Biochemist: We have a 63-residue minibinder and its target, phycocyanin from Cyanophyceae.

Target: MFLKSEDLVNRIKDPSIEGEFLENLASLSRQESFMLINEILGDRNALVRRFGLSLIKKINWNKDELLAFMEKGLLLRHPSEIRYWYEAIAPQLGFELILDLMETYIEKDPDVLQRAWYYLDLMIRSRFENLADRLKLIQTKFREKNGREVWALNQSAIISE

Starting design: DELEEQFEKFTEATDEDKADEAVIKLLGLLKKREEENGGNDPEKFEKAYDKHDKKVMKQLLAN

Co-folded model of the target and the binder:
Amino acid sequence: MFLKSEDLVNRIKDPSIEGEFLENLASLSRQESFMLINEILGDRNALVRRFGLSLIKKINWNKDELLAFMEKGLLLRHPSEIRYWYEAIAPQLGFELILDLMETYIEKDPDVLQRAWYYLDLMIRSRFENLADRLKLIQTKFREKNGREVWALNQSAIISE
Amino acid sequence: DELEEQFEKFTEATDEDKADEAVIKLLGLLKKREEENGGNDPEKFEKAYDKHDKKVMKQLLAN
Repeated sequence: MFLKSEDLVNRIKDPSIEGEFLENLASLSRQESFMLINEILGDRNALVRRFGLSLIKKINWNKDELLAFMEKGLLLRHPSEIRYWYEAIAPQLGFELILDLMETYIEKDPDVLQRAWYYLDLMIRSRFENLADRLKLIQTKFREKNGREVWALNQSAIISE
Repeated sequence: DELEEQFEKFTEATDEDKADEAVIKLLGLLKKREEENGGNDPEKFEKAYDKHDKKVMKQLLAN
């Protein structure tokens, strides 16, 4: 399959392309499917990544595969996009495991967590009450380890108000 | 007002960097408002994401 970003962007406009990709993925081995999806999800074009997210919602994945996808979304560091990654992955993986992964980033790369947190903090407190205490614990640990709030992501954009 | 301005900037942005900048400012303003008023309307924030998504998808489908 030819997967250059330019070519795929034009093909995405065709309403039949999702079905075509799903048929192609079904003919591939599990490892080949995983590698192809990761390539699409890693595309520099956001529209191509959105297409990839639509594909992963329609395929059953194991926990390790879903964790790898979620980590890819976190590492993109796009707070405007991260909601779509949660929506694509959480139904199969669960937010508990997503938060476990995010907690590792307190030490691994706190900037990743700061960019991913904005959507999660505002939305989970009202919709997922059982996770609210967990969010507070992660935020407290972040502050203790890094000497700053998780909200203080960008000095020029947030702190310098 | 400034909050409504950032909602509009976020919902209309199709450039990733501008969308990220707008959403960071929007979330900062919402956090400050929460501290002052004891709460925010998360539904309004969800609507901003939905509008942004529609804008991006409309651009994708346009020639």

How does the binder sit?

Structural biologist: Its second and third helices face the target. On helix 2, Asp20 hydrogen-bonds to target His78 and Ser80, and Leu27 lies against target Tyr118. On helix 3, Phe45 and Tyr49 meet target Tyr119. Acidic binder residues pair with the surrounding target arginines. All structures and binding effects here are computed, and would need confirming by experiment.

Biochemist: With that as the reference, what does the mutation N40I do?

Structural biologist: Computed binding goes down. The binder's loop residue Asn40 has no lasting target contact, and the variant cannot be placed reliably, so contacts don't explain the drop.

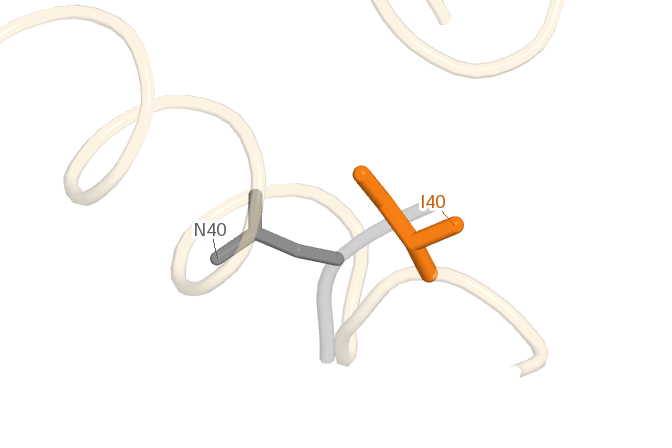
N40I overlaid on the earlier pose, with the old side chain gray and the new orange; target residues, blue in close-ups, are too distant to appear. Here and below, any dashes link polar atoms that lie close in one sampled model; the description keeps to bonds found in a majority of the models.

Biochemist: What about F10L, in helix 1?

Structural biologist: It scores below the reference. Phe10 only grazes target Ser80, and the leucine design's placement is uncertain. Perhaps the ring supports the binder's own fold.

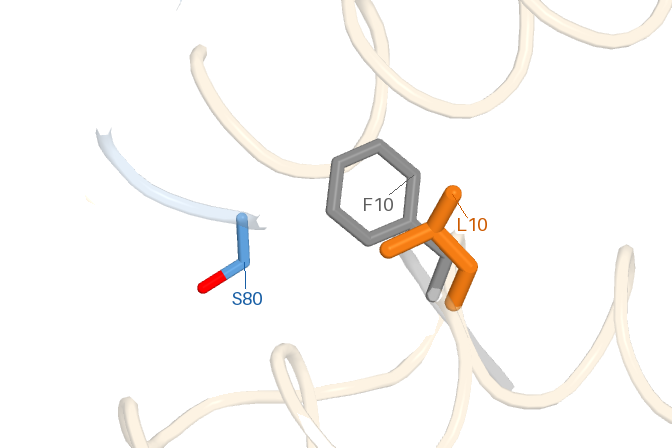
F10L beside target Ser80.

Biochemist: And D20L?

Structural biologist: The modelled interaction gets weaker, with no dependable pose. Leucine's side chain cannot make Asp20's hydrogen bonds to target His78 and Ser80, which probably matters.

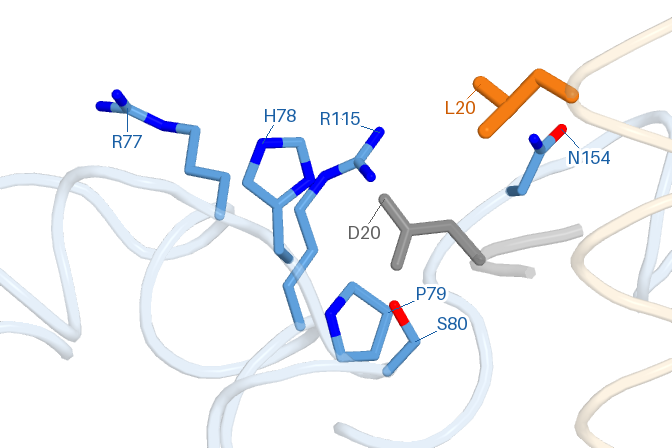
D20L overlaid on the earlier pose, near target His78, Pro79 and Ser80.

Biochemist: How does G39E fare?

Structural biologist: It scores above the start and becomes the reference. Neither glycine nor glutamate at this loop position steadily touches the target, so the gain has no direct contact explanation.

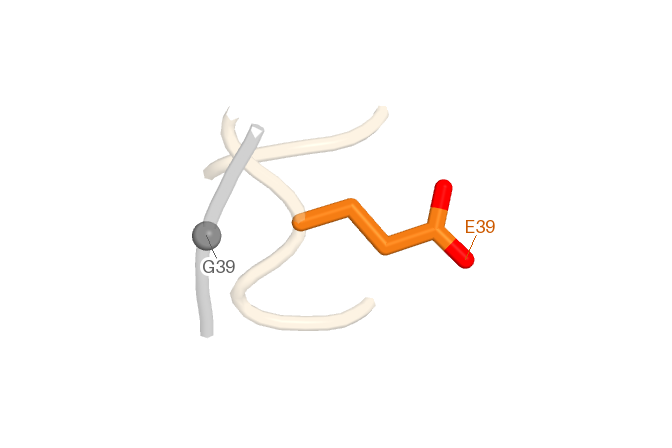
G39E, with no target residue near enough to show.

Biochemist: What happens with F10D?

Structural biologist: Computed binding falls. In the reference, Phe10 rests against target Ser80; with aspartate, the binder has no clear placement. Both this and leucine remove an aromatic ring that may aid packing.

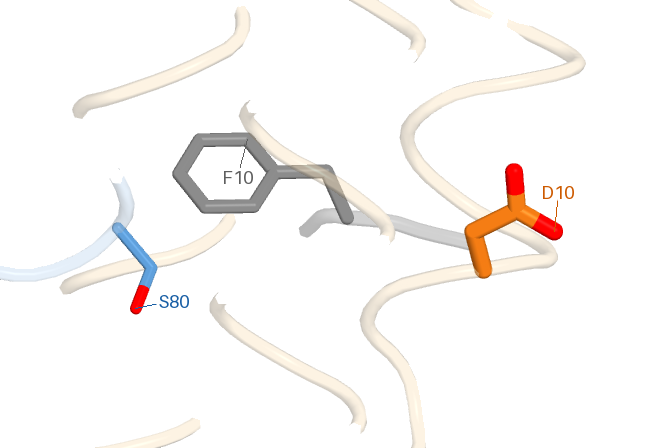
F10D superimposed on the earlier pose, beside target Ser80.

Biochemist: And F10S together with E46Q?

Structural biologist: That design scores far below the reference and lacks a reliable pose. The ring goes again, and neutral glutamine cannot keep Glu46's salt bridge to target Arg127. Either mutation could contribute.

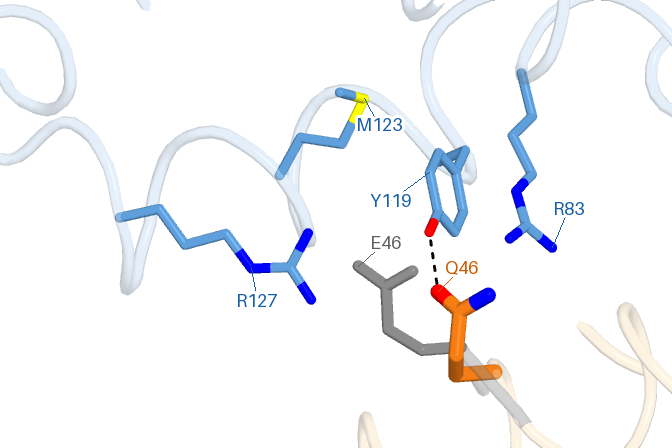
E46Q with target Arg83, Tyr119 and Arg127.

Biochemist: What about E34Y with D53P?

Structural biologist: The modelled interaction gets much weaker, and the arrangement is uncertain. Glu34 and Asp53 pair with target Arg125 and Arg50, respectively. Both charges disappear, and proline may distort helix 3, but these effects cannot be separated.

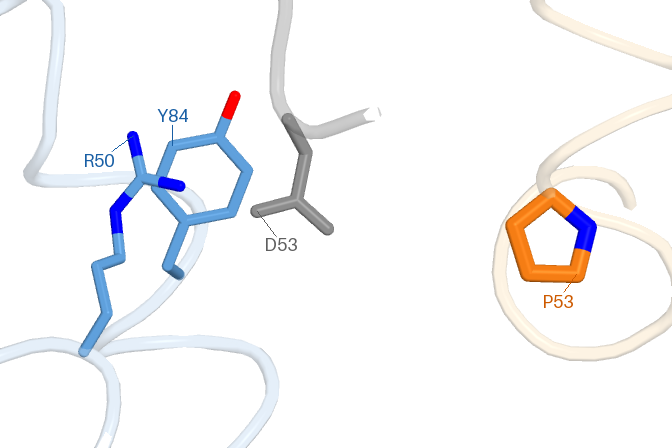
D53P overlaid on the earlier pose, near target Arg50 and Tyr84.

Biochemist: What about I24V with D53Y?

Structural biologist: Computed binding goes up, and both join the reference. The smaller Val24 keeps target Pro79, leaves Ile158, and meets Tyr118, Leu153 and Asn154. Tyr53 trades a salt bridge to target Arg50 and a backbone hydrogen bond to Tyr84 for packing against both and Ser80. Binder Leu27 also reaches target Tyr119, and binder Leu30 meets target Leu122. Broader packing may outweigh the losses, though neither mutation earns the credit alone.

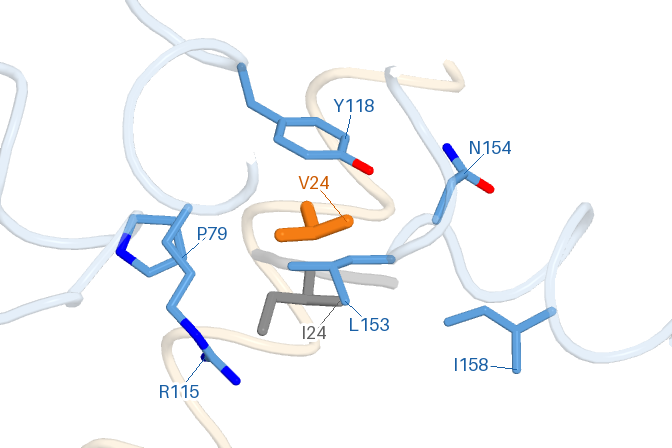
I24V among target Pro79, Tyr118, Leu153, Asn154 and Ile158.

Biochemist: How do E34D and E46L do together?

Structural biologist: They score far below the reference. The shorter Asp34 only brushes target Arg125, losing the salt bridge. Leu46 lies against target Tyr119 and Leu122 but cannot pair with Arg127. The added nonpolar contact apparently fails to replace those charge pairs.

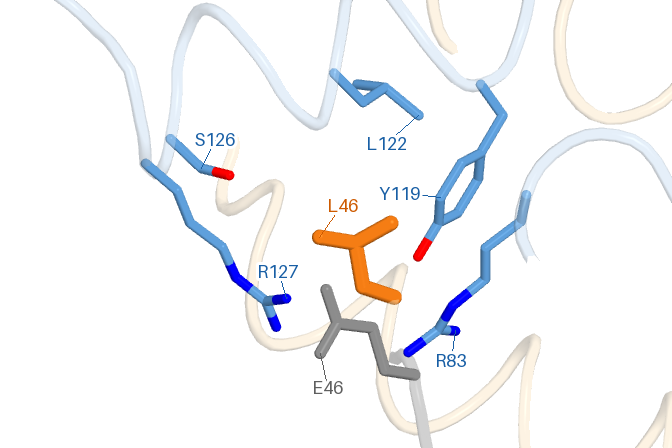
E46L with target Arg83, Tyr119, Leu122 and Arg127.

Biochemist: And E16L, E21M and K25E, all in helix 2?

Structural biologist: The modelled interaction gets stronger, making this the reference. Leu16 stays against target His78, giving up a salt bridge to Arg49 but also a like-charge approach to Glu81. Met21 meets target Leu153, where Glu21 has no steady partner. Glu25 loses lysine's faint touch on target Asn154 and Ser156. Less repulsion and more nonpolar packing could both help, but their shares are unknown.

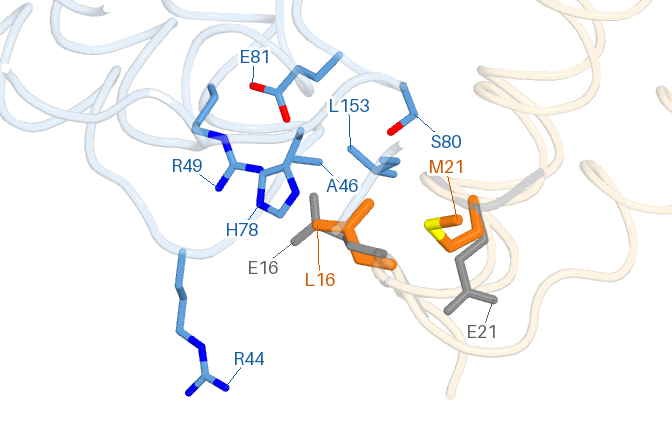
E16L and E21M with target Arg49, His78, Glu81 and Leu153.

Biochemist: What does Y49W do?

Structural biologist: Computed binding goes down sharply. Tyr49 hydrogen-bonds to the backbone of target Ser80 and nestles among Arg83, Tyr84 and Tyr119. Tryptophan still packs there, but loses that bond and the Tyr84 contact. The site seems to suit tyrosine's shape and hydroxyl.

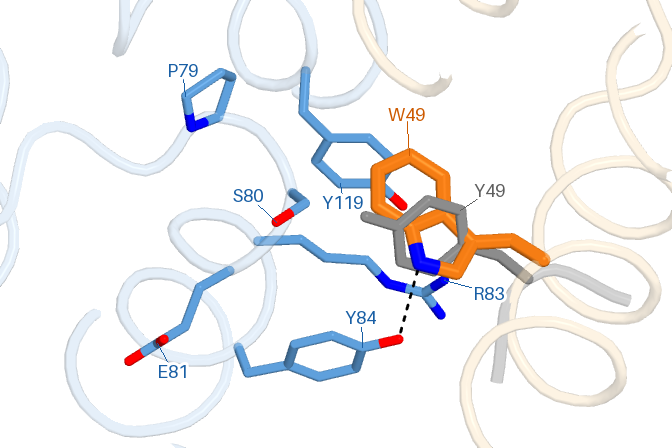
Y49W among target Ser80, Arg83, Tyr84 and Tyr119.

Biochemist: And L16P?

Structural biologist: It scores far below the reference. Pro16 loses leucine's contact with target His78, and its constrained backbone might also disturb helix 2.

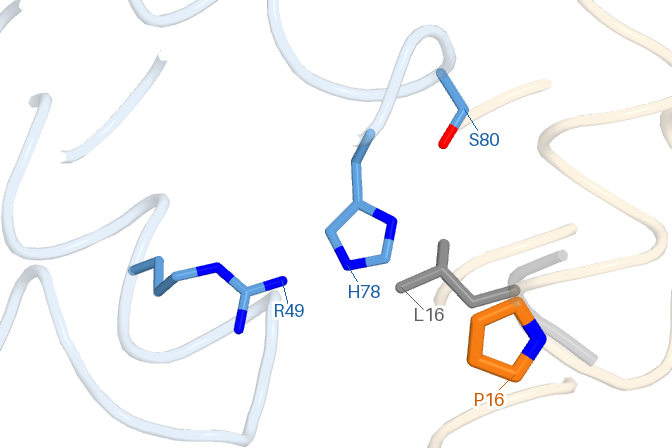
L16P near target Arg49, His78 and Ser80.

Biochemist: What if E12N, L16P and Y49W come together?

Structural biologist: The modelled interaction is much weaker, with no trustworthy pose. Glu12 has no steady target contact to lose. The other mutations each lower computed binding alone, so this says little about Asn12.

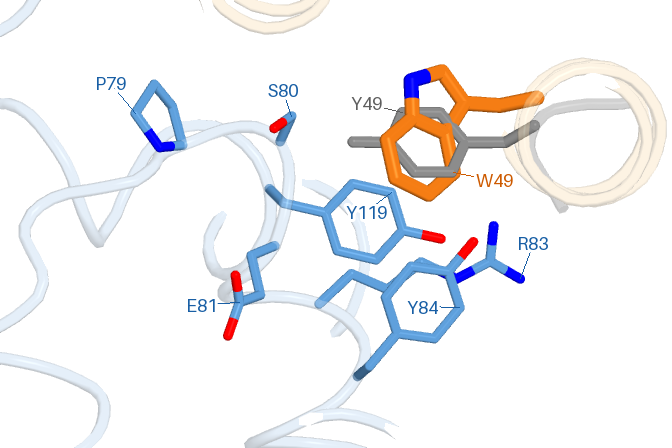
Y49W in the combined design, near target Ser80, Arg83 and Tyr84.

Biochemist: How about L27M with Y49W?

Structural biologist: Computed binding drops steeply. Met27 keeps target Tyr118 but exchanges Tyr119 for Trp151. Trp49 hydrogen-bonds to target Tyr84 instead of Ser80, and also leaves Tyr119. Binder Leu30 loses target Leu122, suggesting that the disturbance spreads.

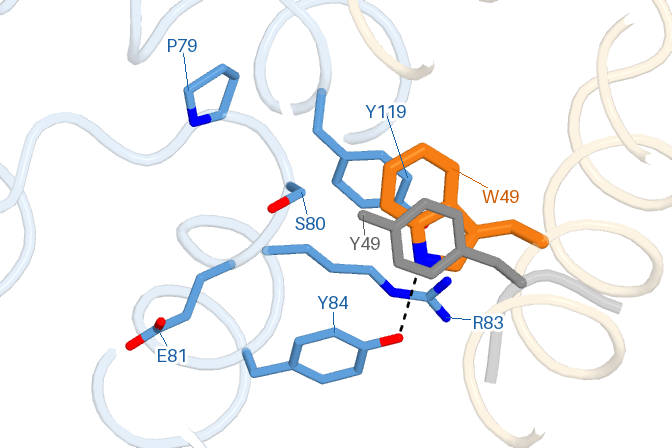
Y49W in the design carrying L27M, with target Arg83, Tyr84 and Tyr119.

Biochemist: And L27M alone?

Structural biologist: This design scores far below the reference too. Methionine retains target Tyr118 and Tyr119 and adds Trp151, but binder Lys31 loses its salt bridge to target Asp121, along with a like-charge approach to Arg125. The lost bridge or methionine's flexibility may outweigh the extra contact.

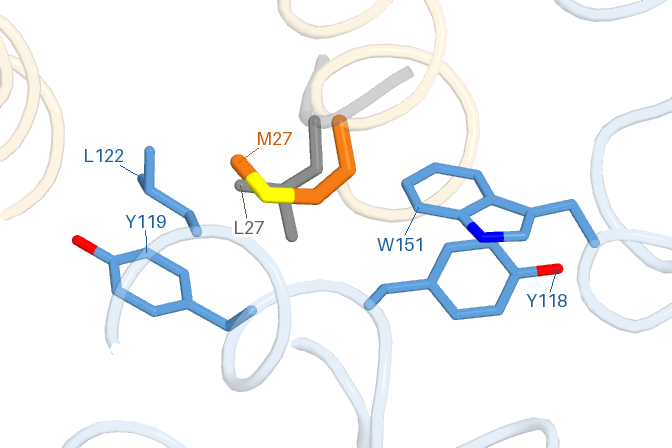
L27M among target Tyr118, Tyr119, Leu122 and Trp151.

Biochemist: What about D20E, K31R and E43T?

Structural biologist: The modelled interaction gets far weaker, and the new contacts are uncertain. Despite keeping their charges, Glu20 and Arg31 may fit poorly where Asp20 bonds to target His78 and Ser80 and Lys31 pairs with target Asp121. Glu43 only skims target Arg127, but no single mutation can be blamed or cleared.

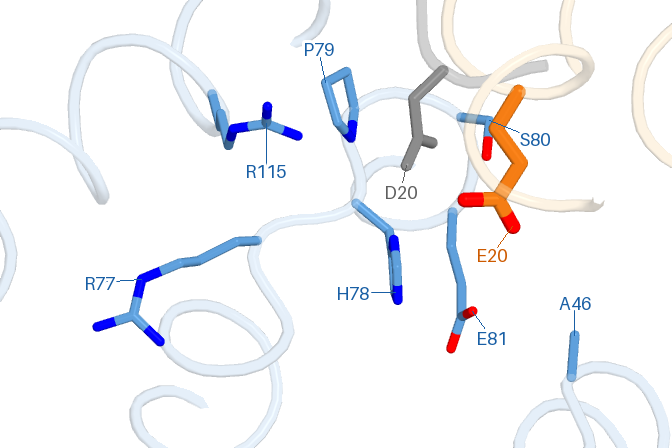
D20E overlaid on the earlier pose, near target His78, Pro79 and Ser80.

Biochemist: Which design comes out best overall?

Structural biologist: The one carrying E16L, E21M, I24V, K25E, G39E and D53Y. It scores far above the start, with a confidently predicted interface.

Final design: DELEEQFEKFTEATDLDKADMAVVELLGLLKKREEENGENDPEKFEKAYDKHYKKVMKQLLAN

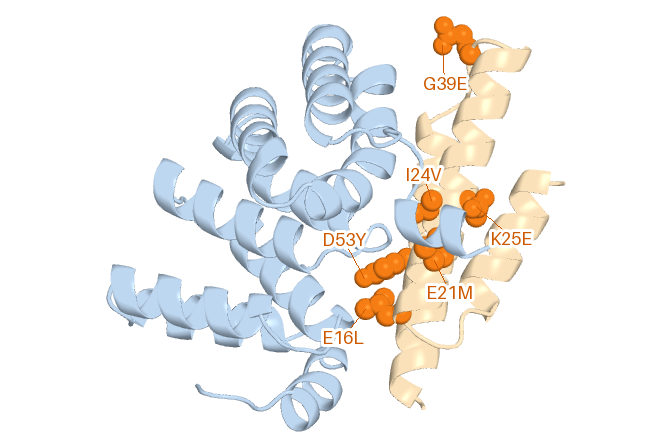
The final complex, with the target pale blue, the binder pale orange and side chains that differ from the start as orange spheres.

Biochemist: So what does this target want from a binder?

Structural biologist: The predictions favor well-fitted packing around specific hydrogen bonds: a short acid, Asp20, at target His78 and Ser80, and Tyr49 at the Ser80 backbone. Nonpolar Leu16, Met21, Val24, Leu27 and Leu30 line helix 2. On helix 3, aromatic Phe45 covers target Tyr119 and Leu122, and Tyr53 meets target Arg50 and Tyr84. Around these, charged Lys31, Glu34 and Glu46 pair with target Asp121, Arg125 and Arg127, respectively, though their evidence comes from combined or indirect changes.

The predictions also favor keeping the binder's Phe10, Glu39 and Asn40, and avoiding proline in the contacting helices. Even mild-looking swaps, such as methionine at binder position 27 or tryptophan at 49, cost a great deal of computed binding.